The binder covers a patch of the HicA toxin where an exposed strand, a neighboring loop and the C-terminal helix lie close together. This surface offers both hydrophobic side chains and backbone groups free to form hydrogen bonds. HicA belongs to a toxin-antitoxin system of Pseudomonadota, and the binder is a nanobody.

The target sequence is: MPDFEKLLKKLDDLTTSANTSCNEFTNLLIALGFQIENCGSAGHKIARHPAVSLIEYPNYNCGHNKGEAVKRPYIKKLYKFVKQHEEVIKEYLQ

The starting nanobody is: QLQLVESGGGLVQPGGSLRLSCEASGSISSLDTMAWYRQAPGKQRELVAWIPPRFPPNYADSVKGRFTISRDNAKNTVYLQMNSLRPEDTAIYYCAAWKIGSLVSDGHWGKGTPVTVSS

A model of the two together, with the target as the first chain:
Amino acid sequence: MPDFEKLLKKLDDLTTSANTSCNEFTNLLIALGFQIENCGSAGHKIARHPAVSLIEYPNYNCGHNKGEAVKRPYIKKLYKFVKQHEEVIKEYLQ
Amino acid sequence: QLQLVESGGGLVQPGGSLRLSCEASGSISSLDTMAWYRQAPGKQRELVAWIPPRFPPNYADSVKGRFTISRDNAKNTVYLQMNSLRPEDTAIYYCAAWKIGSLVSDGHWGKGTPVTVSS
Repeated sequence: MPDFEKLLKKLDDLTTSANTSCNEFTNLLIALGFQIENCGSAGHKIARHPAVSLIEYPNYNCGHNKGEAVKRPYIKKLYKFVKQHEEVIKEYLQ
Repeated sequence: QLQLVESGGGLVQPGGSLRLSCEASGSISSLDTMAWYRQAPGKQRELVAWIPPRFPPNYADSVKGRFTISRDNAKNTVYLQMNSLRPEDTAIYYCAAWKIGSLVSDGHWGKGTPVTVSS
């Protein structure tokens, strides 16, 4: 099982990647303990973290086609959220 | 497979109380997050409360202070105590459970228990 530090490093690397697929990004968030829900429009996703908050959560969009690259601002938003809450997320995964 | 069965719904007047129960047919490990969702007719299903393993419960703003989620792992049961009920709380209430990290749609879902808050 990857430890939190390796997962966080992977997420950080994705913030500057040109070609992150929806599956790659979503699977990394799942490994970080997020619950992922499709919402409303196609490709739009809600990422709630049980250790953090039910009501304050980031979202992202995977575009119209599965496998399309995820735009870097979404990846950076999720990285910032994980960094902001890293102690509780780390504890949740133990 | 884990199966979830809700009970305790019914008709209640505004300001009243109900206690919902959700009994699991298999063990609910400390790793599973348990939650209550609700869906009113014509509306999207919404998350009401959840209780992750080893972490405090969380609530939607609309129910905070009125609803309390709790779990009894020895009885494989999660509860939702609903106080000060309002007509807008009328919905079918669903119990759900997931392992750490998941798609919401891949969870274990109960069939729901209806709650009607009306004069």

Residues are numbered sequentially along each chain, not by an antibody scheme. All structures and binding effects here are computed, and none has been tested experimentally. Each candidate is compared with the baseline, the best design up to that point.

## Arg54 in CDR2

Is it true that Arg54Ala would impair recognition of the target?

Yes, predicted recognition falls sharply, and the starting design remains the baseline. The binder's Arg54 hydrogen-bonds to the backbone of target Glu91, Tyr92 and Gln94, whereas the alanine variant cannot be placed reliably. Arginine probably suits the exposed carbonyls at the end of this helix.

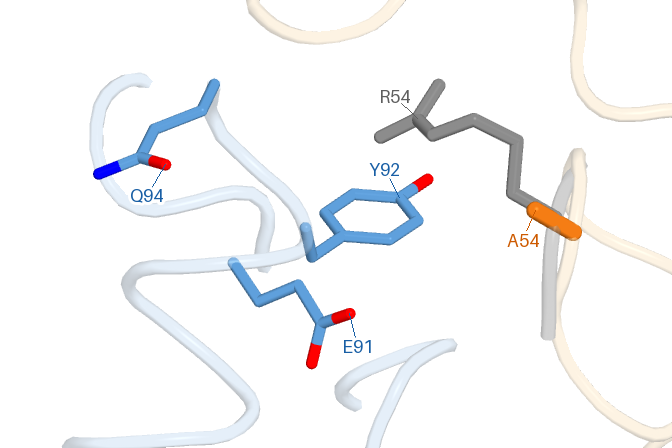
Arg54Ala is shown near target Glu91, Tyr92 and Gln94, with the old side chain gray, the new one orange and target residues blue. The close-ups each come from a single predicted structure, whose polar contacts are dashed; a bond that most other predictions lack is treated as absent in the text.

## Leu103 in CDR3

Might the Leu103Tyr variant be expected to bind more poorly?

No, it is predicted to bind better and becomes the baseline. Leucine rests against target Ile30 and Ile36, and tyrosine keeps both while reaching target Thr26. That wider coverage may help, as may a new contact between binder Thr33 and target Pro50.

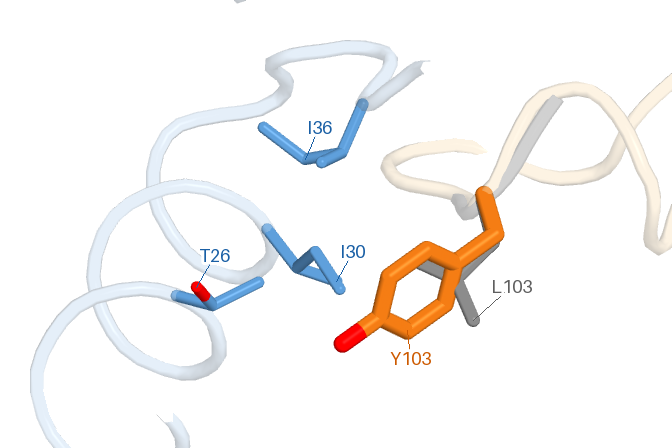
Leu103Tyr is shown with target Thr26, Ile30 and Ile36.

## Positions 59 and 100 to 102

If the binder carried Tyr59Ala, Ile100Val, Gly101Val and Ser102Arg, would binding get stronger?

No, modeled binding weakens greatly, and the swaps are dropped. In the baseline, binder Ile100 meets target Tyr92 and Leu93, while binder Ser102 pairs its backbone with target Phe34 and Ile36. The binder's Tyr59 and Gly101 only graze the surface. This candidate has no dependable bound structure. Added bulk may disturb the pairing, but no single swap can be blamed.

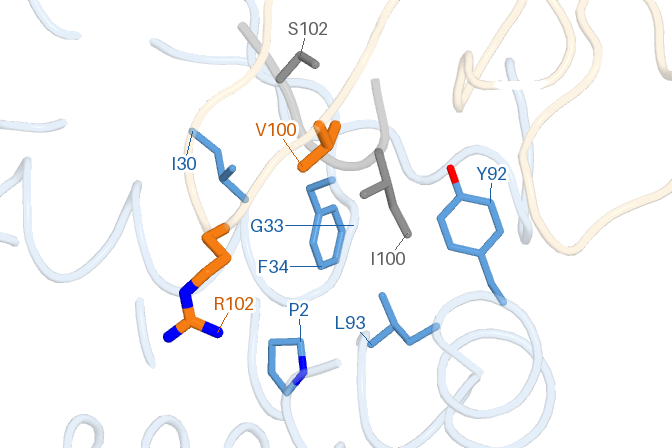
Ser102Arg and Ile100Val are overlaid on the earlier pose, near target Ile30, Phe34, Tyr92 and Leu93.

## Positions 58 and 102 to 104

Do Asn58Thr, Ser102Asp, Tyr103Arg and Val104Ala together improve recognition?

No, computed recognition is far worse, so the baseline stands. The binder's Asn58 bonds to the backbone of target Leu54, its Ser102 and Val104 pair with target Ile36, and its Tyr103 covers target Thr26, Ile30 and Ile36. After the swaps, no convincing complex emerges. New charges beside a hydrophobic patch are one possible cause.

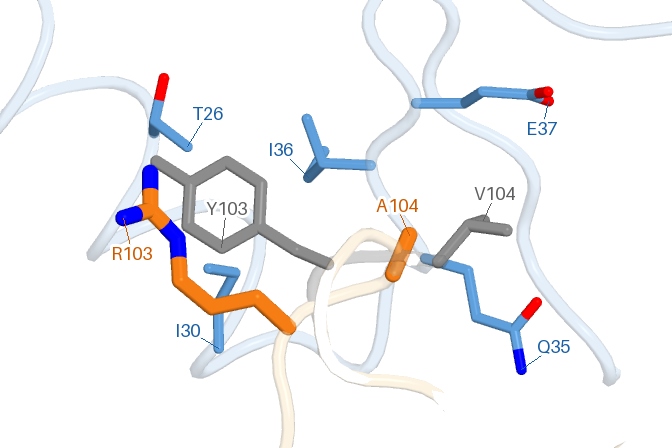
Tyr103Arg and Val104Ala are overlaid on the earlier pose, near target Thr26, Ile30, Gln35, Ile36 and Glu37.

## Phe55 in CDR2

Can I order Phe55Ile without worrying about losing binding?

No, a large drop is expected, and phenylalanine stays. Its ring lies against target Ala51, Val88, Glu91 and Tyr92, of which isoleucine keeps only Ala51. The shorter, branched side chain apparently cannot bridge loop and helix. Binder Trp50 also loses target His49, and binder Asn58 loses its bond to target Leu54.

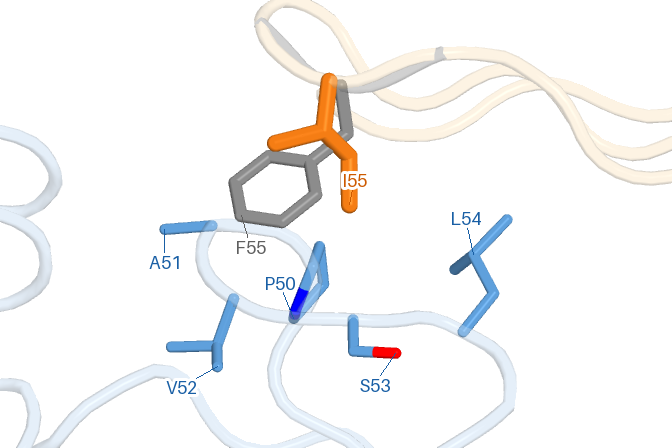
Phe55Ile is shown near target Pro50, Ala51 and Leu54, with the old binder overlaid on the new pose.

## A hydroxyl at 55

Is the effect of Phe55Tyr on affinity enhancing, neutral or detrimental?

It is predicted to be strongly detrimental, and the swap is discarded. Tyrosine retains target Ala51, Val88 and Tyr92 and adds a hydrogen bond to the Val88 backbone, but loses target Glu91. Binder Thr33 leaves target Pro50, and binder Asn58 no longer bonds to target Leu54. Accommodating the hydroxyl may cost more than its bond repays.

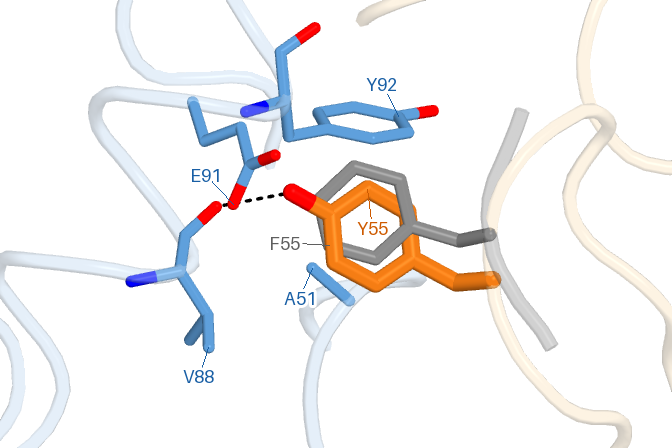
Phe55Tyr is shown with target Ala51, Val88, Glu91 and Tyr92.

## Asn58 in CDR2

Asn58Asp would impair recognition: true or false?

False, predicted recognition improves, and this candidate becomes the baseline. Both side chains touch target Leu54 and hydrogen-bond to its backbone, though the charged aspartate may be the stronger acceptor. Elsewhere, binder Trp50 gains contact with target Gln35.

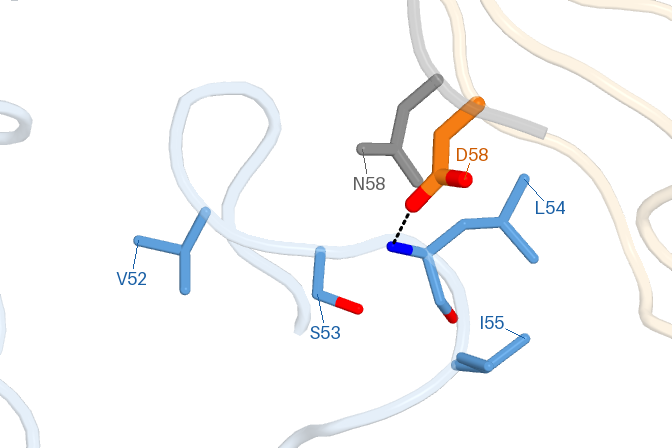
Asn58Asp is shown with target Val52, Ser53, Leu54 and Ile55.

## Leucine at 58

Should we expect Asp58Leu to bind more poorly?

Yes, much poorer binding is predicted, so aspartate is kept. Leucine cannot make the side-chain hydrogen bond to target Leu54 and sits against target Ser53 instead. Binder Trp50 loses target His49, and binder Arg54 loses its bond to target Glu91, suggesting that a polar anchor here helps seat all of CDR2.

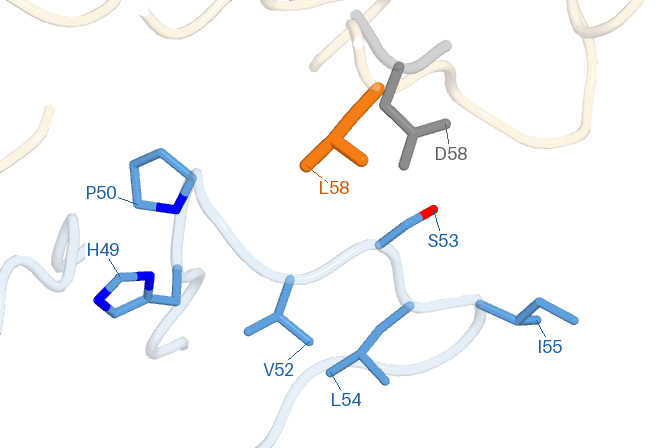
Asp58Leu is shown with target His49, Ser53, Leu54 and their neighbors.

## Position 55 alongside Asp58

With Asp58 now in the binder, would Phe55Tyr strengthen binding?

No, modeled binding again weakens greatly, and the baseline is unchanged. Tyrosine bonds to the backbone of target Val88 and still touches target Ala51 and Tyr92, but gives up phenylalanine's packing against Val88 and Glu91. Binder Arg54 also loses its bond to target Glu91. The site seems to prefer an unsubstituted ring.

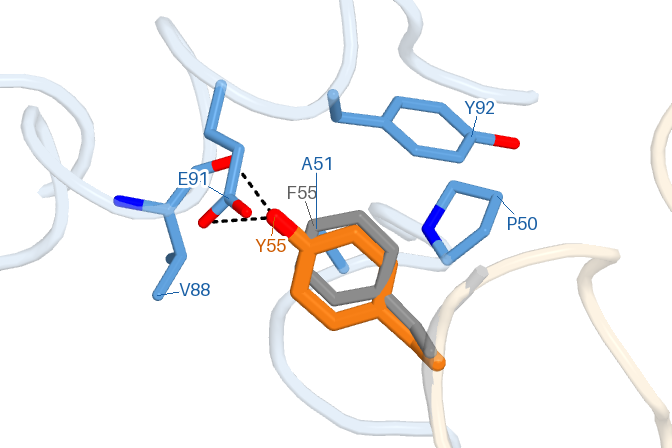
Phe55Tyr is shown with target Pro50, Ala51, Val88, Glu91 and Tyr92.

## Pro52 in CDR2

Does Pro52Lys confer improved recognition?

No, predicted recognition worsens severely, and proline stays. The binder's Pro52 nestles against target Pro50, while the lysine variant finds no reliable docking position. A long, charged side chain may fit poorly here, and losing proline's rigidity may reshape CDR2.

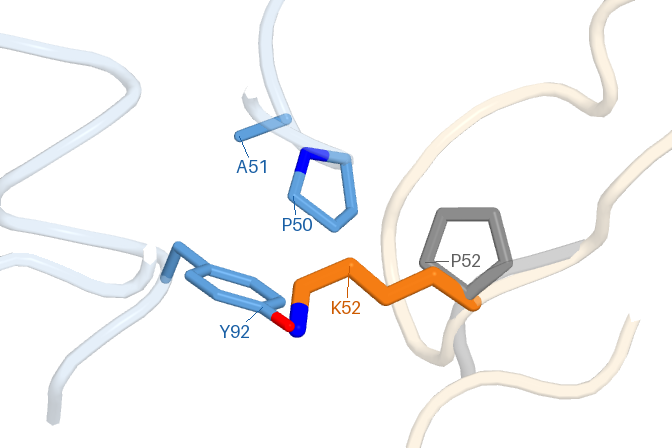
Pro52Lys is overlaid on the earlier pose, near target Pro50, Ala51 and Tyr92.

## Positions 58, 98, 100 and 104

Can I combine Asp58Val, Trp98Phe, Ile100Leu and Val104His without losing binding?

No, a steep loss is predicted, and the set is rejected. In the baseline, these binder positions contact target Leu54, Gln35, Tyr92 and the Ile36–Glu37 stretch, respectively. The candidate's placement is too uncertain to describe new contacts. Losing aspartate's hydrogen bond would fit the Asp58Leu result, but the other swaps may contribute.

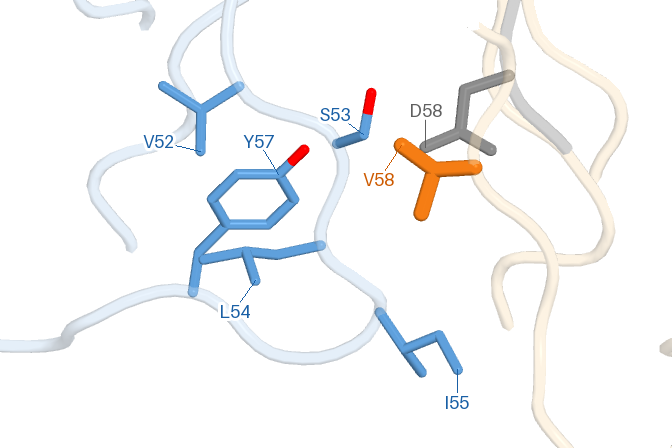
Asp58Val is shown with target Val52, Ser53, Leu54, Ile55 and Tyr57.

## Asp32 in CDR1

Would Asp32Asn count as enhancing, neutral or detrimental for affinity?

It is about neutral in the prediction and is not adopted. Either side chain touches and hydrogen-bonds to target Tyr92, so the charge appears dispensable. Binder Thr33 gains a bond to that same tyrosine, while binder Trp50 loses target Gln35.

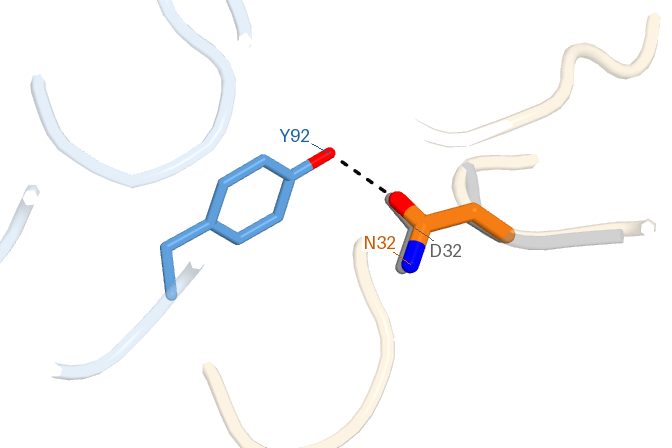
Asp32Asn is shown with target Tyr92.

## Positions 98, 100, 103 and 105

Is it true that Trp98Phe, Ile100Arg, Tyr103Ile and Ser105Glu together would impair recognition?

No, computed recognition improves, and all four enter the baseline. Binder Phe98 keeps tryptophan's contact with target Gln35. Binder Arg100 keeps isoleucine's contact with target Tyr92 and also lies along target Leu93, bonding to its backbone. Binder Ile103 holds target Ile30 and Ile36 but gives up Thr26. Where serine has no lasting contact, binder Glu105 touches target Glu37 and Asn38 and bonds to the Asn38 backbone, although this brings like charges close.

Elsewhere, binder Lys99 and Ser102 gain hydrogen bonds to target Gln35, while binder Trp50, Arg54 and Phe55 lose their links to target Gln35, Glu91 and Val88, respectively. Richer hydrogen bonding along CDR3 may explain the gain, but the credit belongs to the set.

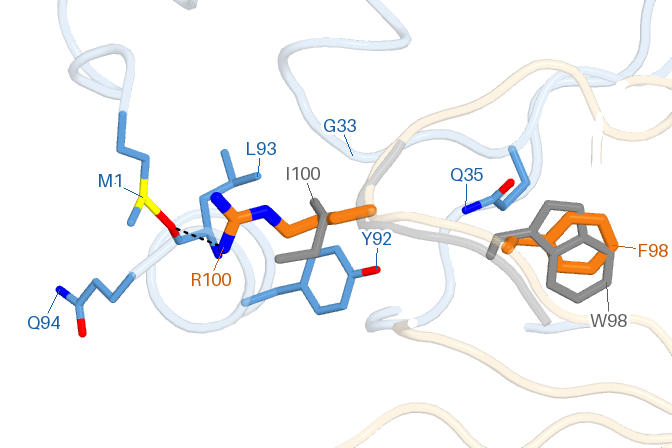
Ile100Arg and Trp98Phe are shown with target Gln35, Tyr92, Leu93 and nearby residues.

## Val104 in CDR3

Might Val104Trp be expected to bind more poorly?

Yes, far poorer binding is expected, and valine is retained. Valine lies across target Gln35, Ile36 and Glu37. Tryptophan preserves the backbone pairing with Ile36 but packs only against Glu37, and binder Ile103 loses target Ile36. Its bulk probably spoils the fit along the strand, even though binder Arg100 gains a bond to target Tyr92 and binder Glu105 moves its charge away from target Glu37.

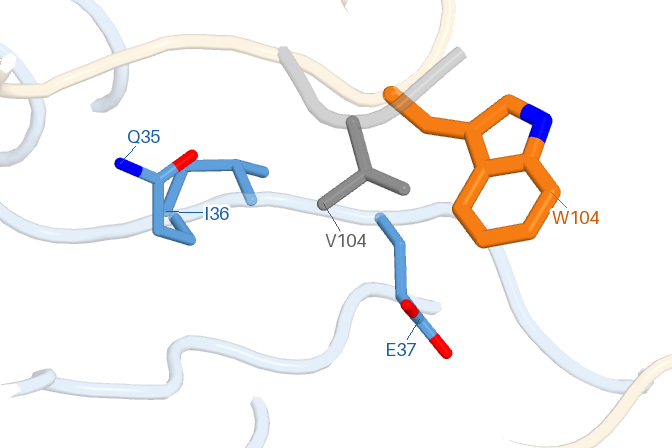
Val104Trp is shown with target Gln35, Ile36 and Glu37.

## Arg100 in CDR3

If the binder carried Arg100Gln, would it bind more strongly?

No, predicted binding stays about the same, and arginine remains. Glutamine still lies against target Tyr92 and Leu93, with its hydrogen bond going to the backbone of Tyr92 instead of Leu93. Binder Glu105 also loses its close charge approach to target Glu37. A positive charge at binder position 100 seems unnecessary.

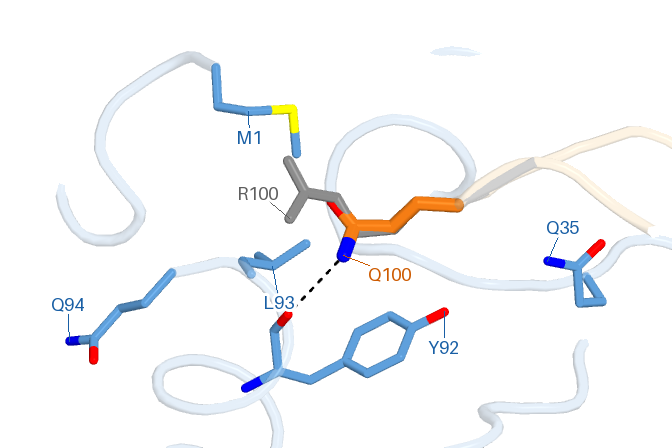
Arg100Gln is shown with target Tyr92, Leu93, Gln94 and nearby residues.

## Valine at 103

Does Ile103Val improve recognition?

No, modeled recognition is essentially unaffected, and isoleucine stays. Isoleucine packs against target Ile30 and Ile36, whereas the shorter valine only brushes these and target Asn38. The contacts do not explain why the looser fit costs so little.

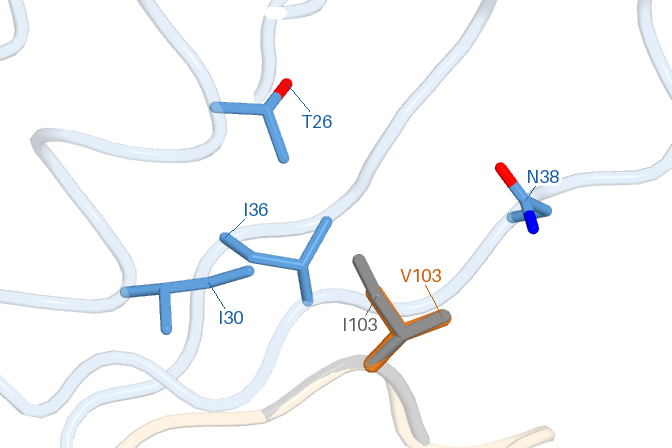
Ile103Val is shown with target Thr26, Ile30, Ile36 and Asn38.

## Glu105 in CDR3

Can I make Glu105Ser without sacrificing binding?

Yes, binding is predicted to hold steady, though the baseline keeps glutamate. Serine gives up the contacts with target Glu37 and Asn38, including the bond to the Asn38 backbone. It also removes a negative charge beside Glu37, so the loss and the relief may cancel.

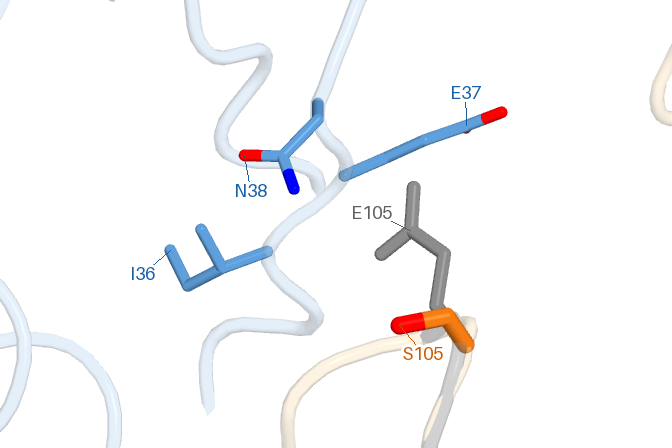
Glu105Ser is shown with target Ile36, Glu37 and Asn38.

## The resulting design

The best design overall differs from the start by Asn58Asp, Trp98Phe, Ile100Arg, Leu103Ile and Ser105Glu. It is predicted to bind far better than the starting nanobody, and its interface is modeled with confidence.

Its sequence is: QLQLVESGGGLVQPGGSLRLSCEASGSISSLDTMAWYRQAPGKQRELVAWIPPRFPPDYADSVKGRFTISRDNAKNTVYLQMNSLRPEDTAIYYCAAFKRGSIVEDGHWGKGTPVTVSS

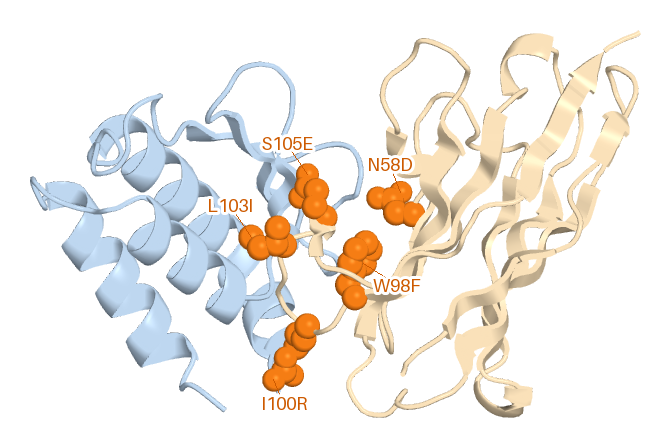
The final complex shows the target in pale blue and the binder in pale orange, with side chains that differ from the start as orange spheres.

## What this target wants

In the binder's CDR2, the predictions favor specific side chains: Pro52 against target Pro50, Arg54 bonding to the backbone at the helix end, Phe55 spanning target Ala51 and Tyr92, and Asp58 bonding to the backbone of target Leu54. Binder Leu47 and Trp50 also cover target Arg48 and Leu54, though neither is varied.

In CDR3, they favor backbone pairing through Ser102 and Val104 with the target strand around Ile36. Other binder positions allow more choice: arginine or glutamine at 100, isoleucine or valine at 103, glutamate or serine at 105, and aspartate or asparagine at 32 in CDR1. Tyrosine also outperforms leucine at 103 in the starting design, while Phe98 is supported only as part of a combination.

The predictions argue against lysine at binder position 52, alanine at 54, isoleucine or tyrosine at 55, a hydrophobic residue at 58 and a bulky ring at 104. At 55 and 104, they favor preserving close packing even when a swap offers an extra hydrogen bond.